# Substitutions in a nanobody against a helix-turn-helix protein

The target is a DNA-binding helix-turn-helix protein from [Clostridium] leptum, possibly represented here by a single domain. The binder is a nanobody of 113 residues, and both chains are numbered sequentially, without antibody numbering.

Target: MKNLFGAILQELRKDHKITQKDLADILGVTSKTISNYETGSQFPDLLIIIKLAEYFDVNMDYLGGRTRISSKWETIEKGLEVNNLNLNLDDLLTLDNEDKKLIISFIKRLRKQKSYPQKNKNSI

Starting nanobody: QVQLVESGGGLVQPGRSLRLSCAASGYTVSKGYTAWYRQAPGKQRELVASIFSLGSTNYADSVKGRFTISRDNGKNTVYLQMNSLKPEDTAVYYCNVSAITYWGQGTQVTVSS

Structure prediction before any mutation:
């Protein structure tokens, strides 16, 4: 089984334009330790994984390669909470397929008309 | 929306102390990474101190033993206690939350002999 953690870590670090030394300083480890995490010759303990998730603002399942959704659960919940609207994720997910299609098409129309910033890393 | 407001800077004599505050909204400081950076004129921003959700802290070598990062979760605020200030500590101090570019506006610290 491939270990995707090292590749995900390297991509996150490069996407944020920080060096292995920079990340080492943030975590309180050595640059060699970061290099070993990225190559897969060493795996971090749980506390380091938690720090990485906090620093990069991603969930831990994303770091482990178990999901393509990087958003923290709290961020998703806050993003679905809009003042006085009371939408929750379970309401959306329990709709039948026709109602889901209707909502998806409406969302696509609004996004095209309102020119929202494109978010490409957190798609489901 | 994440907003960060730094305060507590000022002009002080060498050897004195200041406490900086970073009040956060839209971000829960107890559940994430918060750091203080500083930038002197003509220099790059540098990490000064950081705190993670479980209380782990790191410091730049130049400030170890003099500066202490802490937080008050009830006020959603992170502090930087700066003791034994030196002219070399003169900079604009910024707080930051995560690798994402959420930065405050900064607070000026000037240590003048």

The site is mostly helical, combining the target's nonpolar I26 and aromatic Y55 with H16 and the charged K51 and E54. The binder's Y33 and F52 lie against this surface, and its framework residue L47 touches the target's I26. The binder's S53, S56 and N58 form hydrogen bonds to the target's E54, K51 and I26 backbone, respectively.

All structures and binding outcomes here are predictions from a modelled interface, not measurements. Each trial is compared with the reference, the best design up to that point. Every substitution is in the binder.

## Trial 1: A99G

In CDR3, A99 rests against the target's H16, Y55 and F56 and shares a backbone hydrogen bond with Y55. Removing its methyl group is predicted to be neutral, so the reference stays. Glycine keeps the backbone bond but loses the packing. The binder's S98 now bonds to the target's D57 and its I100 touches the target's H16, which may compensate.

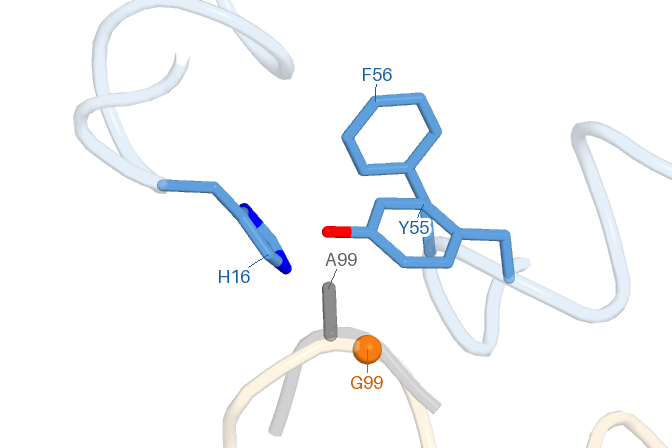
A99G beside the target's H16, Y55 and F56, with the old side chain gray, the new one orange and target residues blue. Here and below, any dashes link polar atoms that lie close in one sampled model; only those that persist from model to model count as bonds in the text.

## Trial 2: S98K

S98, also in CDR3, only grazes the target's E54, Y55 and D57. With lysine here, the nanobody is predicted to bind more tightly and becomes the reference. K98 lies against D57 and forms a salt bridge with it. A long, positive side chain probably suits this acidic loop residue well enough to outweigh a lost contact between the binder's A99 and the target's F56.

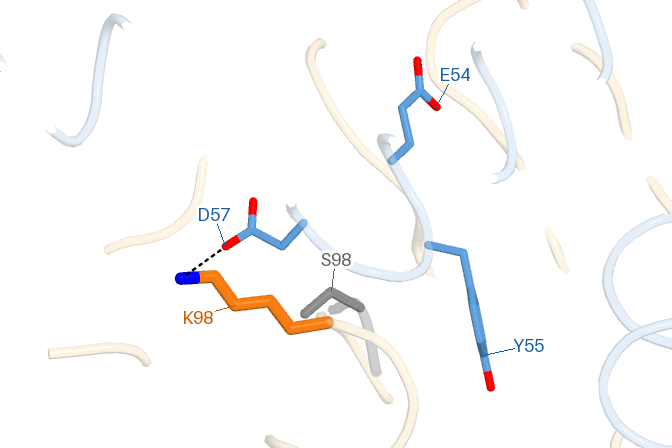
S98K with the target's E54, Y55 and D57.

## Trial 3: S50N and I100P

S50 in CDR2 makes slight contact with the target's I26, while I100 in CDR3 touches the target's H16. The double variant ranks better, and both substitutions are carried forward.

N50 forms a hydrogen bond to the I26 backbone, and the binder's Y33 gains a backbone bond to the target's E54. P100 has no lasting contact. Elsewhere in CDR3, K98 gives up its salt bridge to lie against the target's Y55, and A99 moves from the target's H16 to D57. The added hydrogen bonds may explain the gain, but neither substitution can be credited alone.

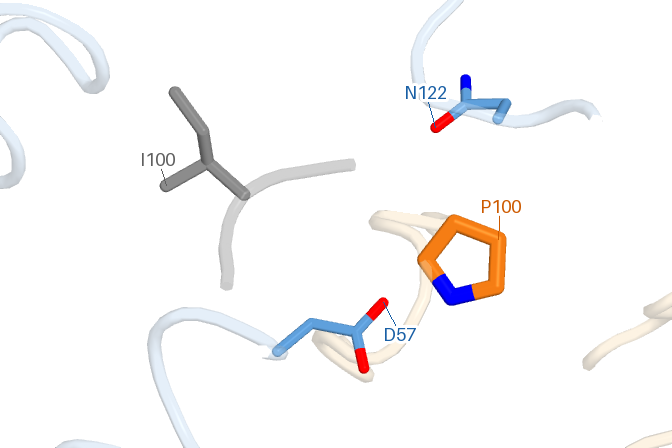
I100P with the target's D57 and N122, the old binder laid onto the new pose.

## Trial 4: K31R and S53F

K31 in CDR1 brushes the target's E54, which S53 in CDR2 holds through both backbone and side chain. The modelled interaction gets weaker, and the pair is dropped. R31 finds no stable contact, and F53 retains only the backbone bond. Losing a hydroxyl that complements the glutamate is a plausible cause, although arginine may contribute.

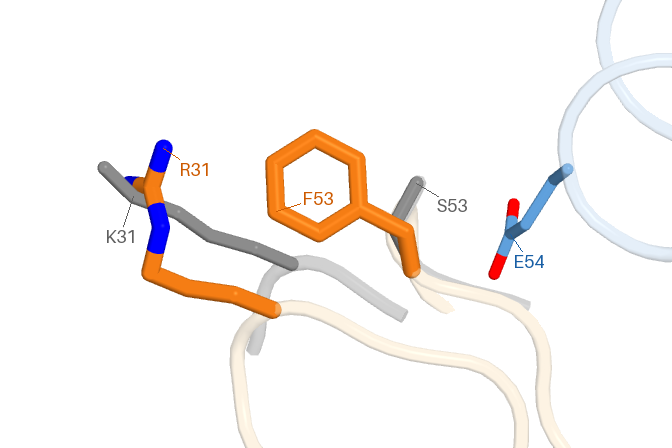
S53F and K31R with the target's E54.

## Trial 5: K31G, T34S and A99G

In CDR1, K31 skims the target's E54 and T34 makes no regular contact. In CDR3, A99 now rests on the target's D57. Shortening all three is predicted to be beneficial, and this variant becomes the reference.

G31 and S34 have no persistent contacts, and G99 only brushes the target's Y55. The gains appear in the neighbours: K98 leaves Y55 and recovers its salt bridge with D57, while P100 settles against the target's H16 and Y55. Glycine may let CDR3 seat differently. Since A99G alone was neutral in the starting design, any benefit from it may depend on the other substitutions.

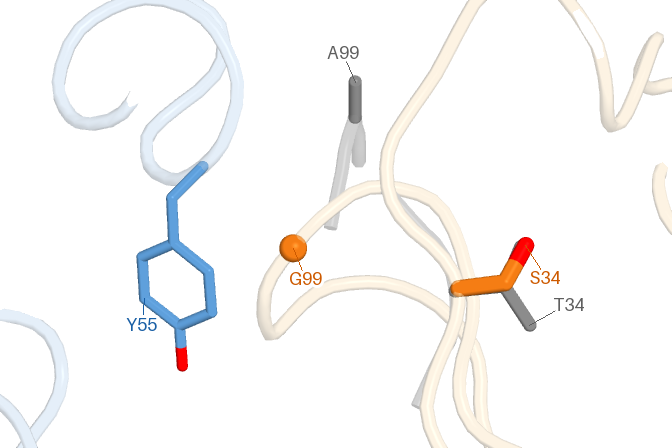
A99G and T34S with the target's Y55, the old binder laid onto the new pose.

## Trial 6: G32V and N58L

G32 in CDR1 lies at the edge of the target's E54, and N58 in CDR2 bonds to the target's I26 backbone. This variant is predicted to bind more weakly and is set aside. V32 remains marginal, while L58 contacts the target's L27 and G28. Leucine's side chain cannot form hydrogen bonds, and its new packing may not repay that loss. Valine could also restrict CDR1.

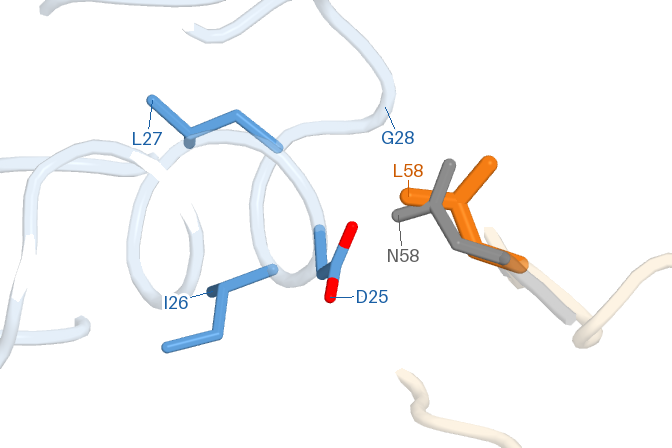
N58L with the target's D25, I26, L27 and G28.

## Trial 7: G32R and Y33Q

Beside the lightly engaged G32, Y33 spans the target's I26, E54 and Y55 and bonds to E54 through its backbone. The variant ranks far worse, leaving the reference in place.

The pose shifts. R32 forms a salt bridge with the target's E74, but Q33 merely grazes E54 and Y55. K98 trades its salt bridge for contact with Y55, and P100 loses its packing. Removing the aromatic ring probably undermines the interface, though arginine may also pull the binder out of position.

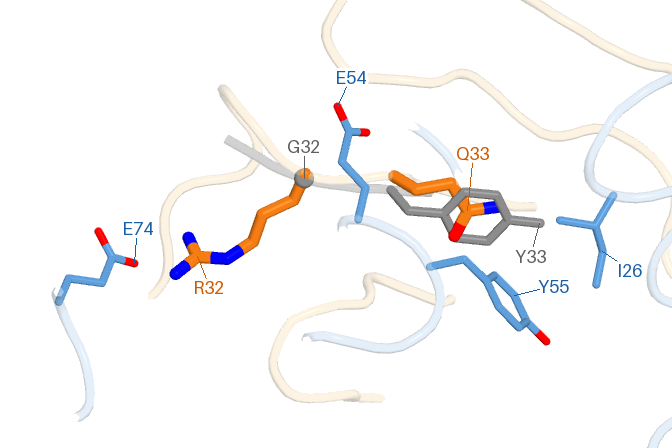
Y33Q and G32R with the target's I26, E54, Y55 and E74.

## Trial 8: T28I

T28 in CDR1 has no consistent contact with the target. Isoleucine leaves the predicted binding about the same and is not adopted. It makes no consistent contact either, so the extra nonpolar surface apparently has nothing to meet.

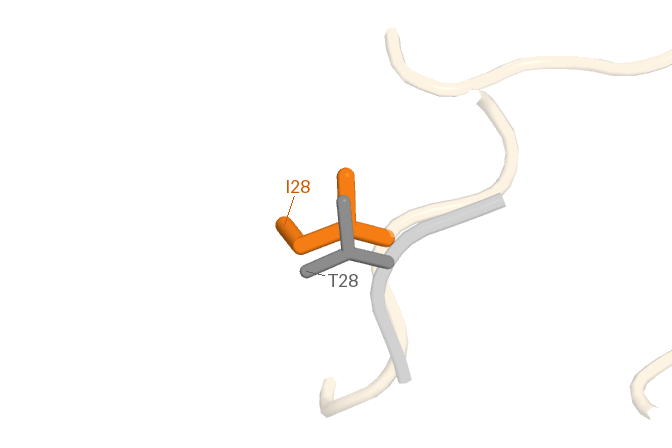
T28I, with no target residue close enough to be drawn.

## Trial 9: S53T

S53 forms backbone and side-chain hydrogen bonds with the target's E54. The threonine variant ranks about level with the reference, which keeps serine. T53 preserves both bonds and adds some packing against E54. The shared hydroxyl seems to matter more than the extra methyl group.

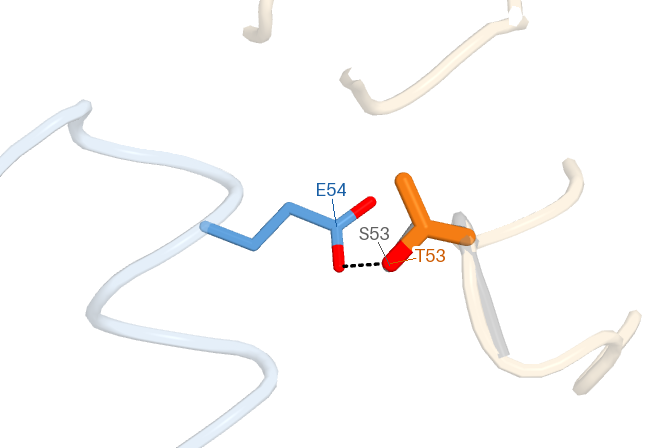
S53T with the target's E54.

## Trial 10: G99I

G99 sits between the binder's K98 and P100, in faint contact with the target's Y55. Isoleucine is expected to hurt greatly and is rejected. I99 presses against the target's D57, while K98 loses its salt bridge and moves to Y55. P100 parts from the target's H16 and Y55. A bulky, branched residue apparently disrupts both neighbours, a cost its own contact cannot cover.

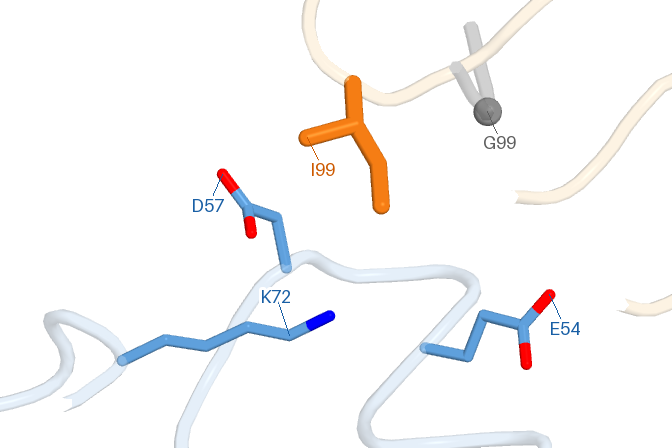
G99I with the target's E54, D57 and K72, the old binder laid onto the new pose.

## Trial 11: K98E

K98 lies along the target's D57 and pairs with its charge. Reversing that charge is predicted to be strongly deleterious, so lysine stays. The model cannot place the variant reliably, leaving its contacts unknown. Repulsion between E98 and D57 is a likely explanation.

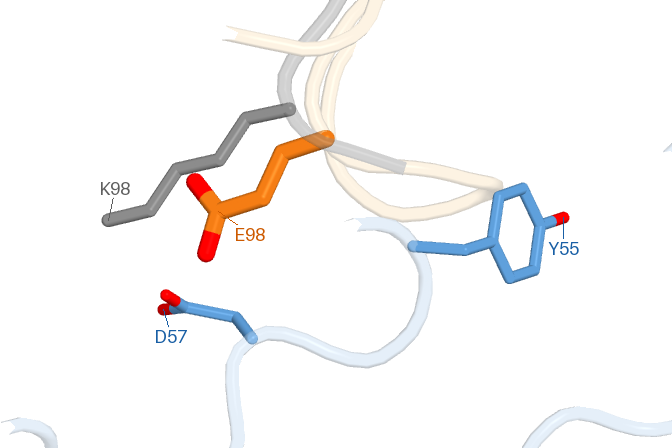
K98E with the target's Y55 and D57, the variant laid onto the earlier design's pose.

## Trial 12: N58L and K98F

N58 supplies a hydrogen bond to the target's I26 backbone, and K98 a salt bridge to the target's D57. With both made nonpolar, the modelled interaction gets much weaker, and neither substitution is kept. L58 touches the target's G28 and F98 rests on D57, but both polar links are gone. The drop exceeds that in trial 6, which also contained N58L. This suggests a cost from F98, although that comparison is blurred by G32V.

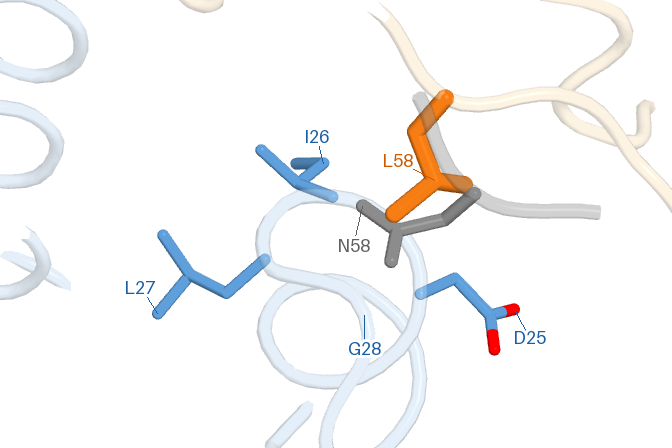
N58L with the target's D25, I26, L27 and G28.

## Trial 13: S34T, K98S and G99A

These substitutions restore three starting residues. In the reference, S34 has no regular contact, K98 pairs with the target's D57, and G99 skims the target's Y55. The combination ranks worse and is discarded.

T34 remains uninvolved. S98 touches Y55 and bonds to its backbone, A99 meets the target's F56 and D57, and P100 loses its contacts. These new interactions appear to be a poor exchange for the salt bridge and the proline packing.

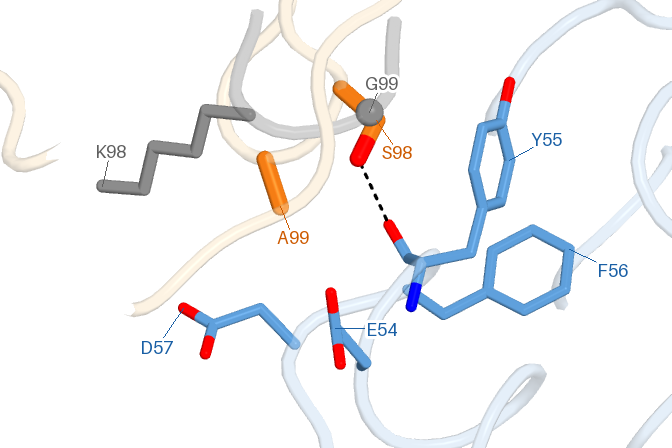
K98S and G99A with the target's E54, Y55, F56 and D57, the old binder laid onto the new pose.

## Trial 14: F52M and P100E

F52 in CDR2 covers the target's I26, K51 and E54, while P100 lies against the target's H16 and Y55. The variant is predicted to bind much more weakly, so the reference stands.

M52 keeps K51 and E54 but loses I26. E100 touches Y55 and forms a hydrogen bond with it, but loses H16. The binder's Y33 also loses its backbone bond to E54, and N58 switches from the target's I26 backbone to that of D25. The two rings may support the surrounding hydrogen bonds, but their separate roles are unresolved.

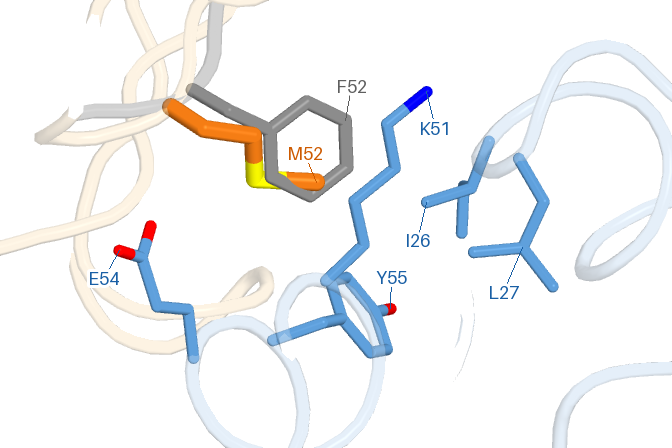
F52M with the target's I26, L27, K51, E54 and Y55.

## Trial 15: F52L and P100M

Here the F52 ring, over the target's I26, K51 and E54, and the P100 ring, against H16 and Y55, give way to flexible nonpolar side chains. This pair is expected to hurt severely and is not retained. No dependable pose emerges, so contacts cannot explain the result. Nonpolar character alone seems insufficient at one or both positions.

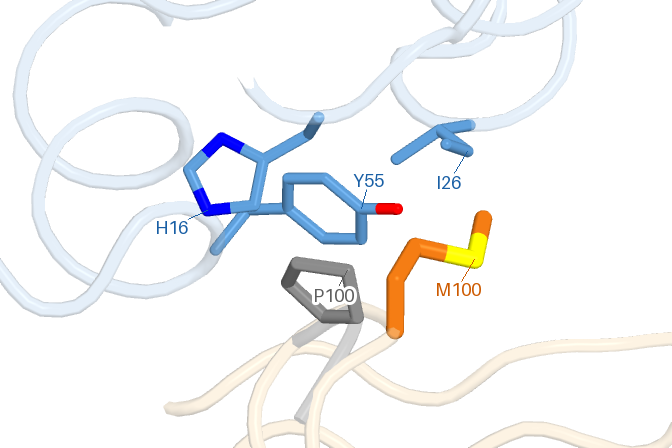
P100M with the target's H16, I26 and Y55, the variant laid onto the earlier design's pose.

## Trial 16: N50Y and S53H

In CDR2, N50 bonds to the target's I26 backbone and S53 to the target's E54. Replacing them with aromatic residues gives a design that ranks far worse, and both original residues stay. Its placement is too uncertain to assign contacts. Tyrosine and histidine can form hydrogen bonds, but they may be too large for the spacing here.

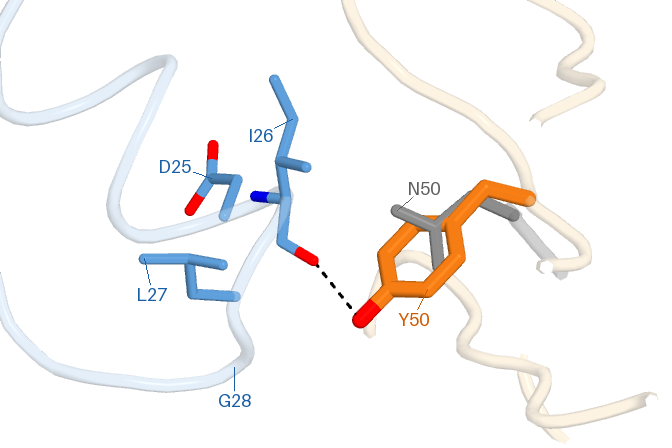
N50Y with the target's D25, I26, L27 and G28.

## Trial 17: G32K, Y33F and S53D

All three original residues meet the target's E54: G32 lightly, S53 through hydrogen bonds, and Y33 through packing and a backbone bond. Y33 also covers the target's I26 and Y55. The combination is predicted to be deleterious and is not carried forward.

K32 remains peripheral, and F33 reproduces the tyrosine's contacts. D53 keeps the backbone bond but loses the side-chain bond and puts a negative charge near E54. The binder's N50 gains packing against I26, while N58 shifts its bond to the target's D25 backbone. Repulsion at position 53 is the most evident liability, though it is not tested alone.

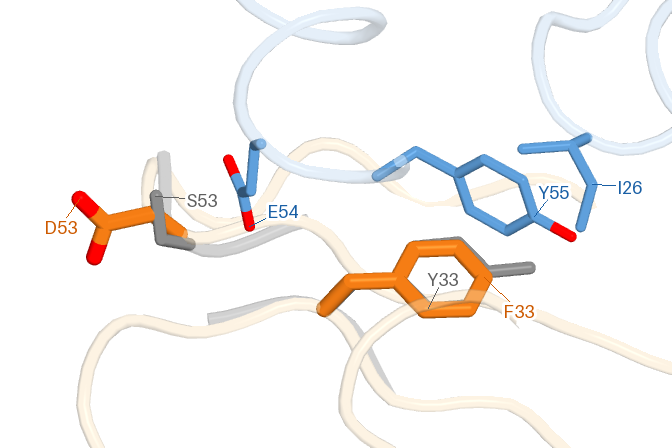
Y33F and S53D with the target's I26, E54 and Y55.

## Trial 18: Y33R, F52S and P100L

Together, Y33, F52 and P100 cover the target's H16, I26, K51, E54 and Y55. Without these three rings, the modelled interaction gets far weaker, and the reference is unchanged. The variant has no trustworthy pose. Loss of so much fitted surface is a reasonable explanation, but the cost cannot be divided among the substitutions.

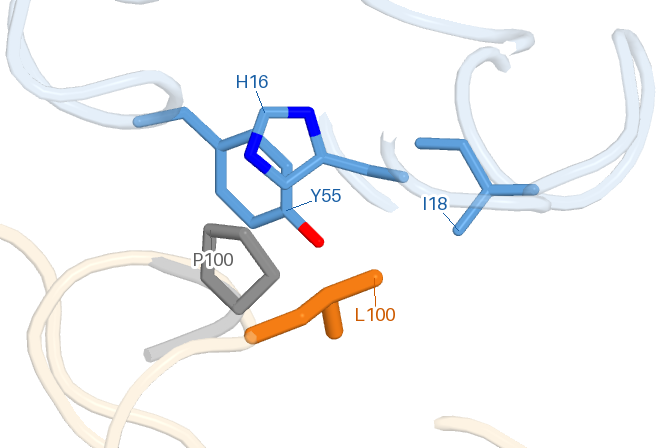
P100L with the target's H16, I18 and Y55, the variant laid onto the earlier design's pose.

## The resulting design

The best design overall comes from trial 5 and carries K31G, T34S, S50N, S98K, A99G and I100P. It ranks far better than the starting nanobody, and its interface is predicted with confidence.

Final nanobody: QVQLVESGGGLVQPGRSLRLSCAASGYTVSGGYSAWYRQAPGKQRELVANIFSLGSTNYADSVKGRFTISRDNGKNTVYLQMNSLKPEDTAVYYCNVKGPTYWGQGTQVTVSS

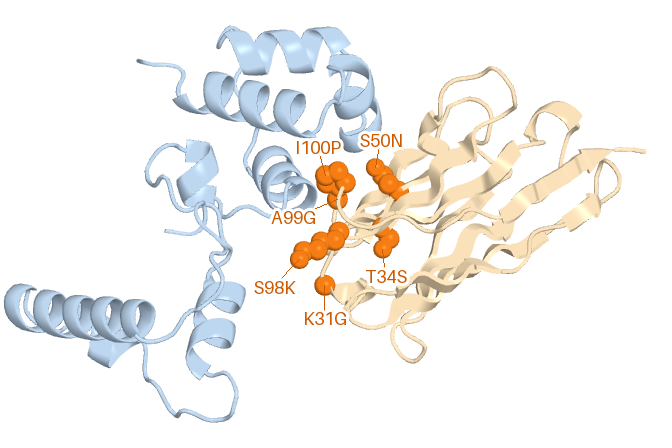
The whole final complex, with the target pale blue, the binder pale orange and side chains that differ from the start as orange spheres.

## What the target wants from a binder

The predictions favor aromatic rings at binder positions 33 and 52, covering the target's I26, K51, E54 and Y55, with L47 alongside the target's D25 and I26. Around this core they favor compact hydrogen-bonding residues: N50 and N58 for the target's I26 backbone, S56 for its K51, and serine or threonine at 53 for its E54. In CDR3, the preferred arrangement is K98 opposite the target's D57, glycine at 99, and P100 against the target's H16 and Y55.

The clearest things to avoid are a negative charge at binder position 98 and a bulky, branched residue at 99, each predicted to be very costly alone. Evidence from combined substitutions also argues against removing the rings at 33, 52 and 100, placing large residues at 50 or 53, putting an acid at 53, or trading the hydrogen bond at 58 for nonpolar contact.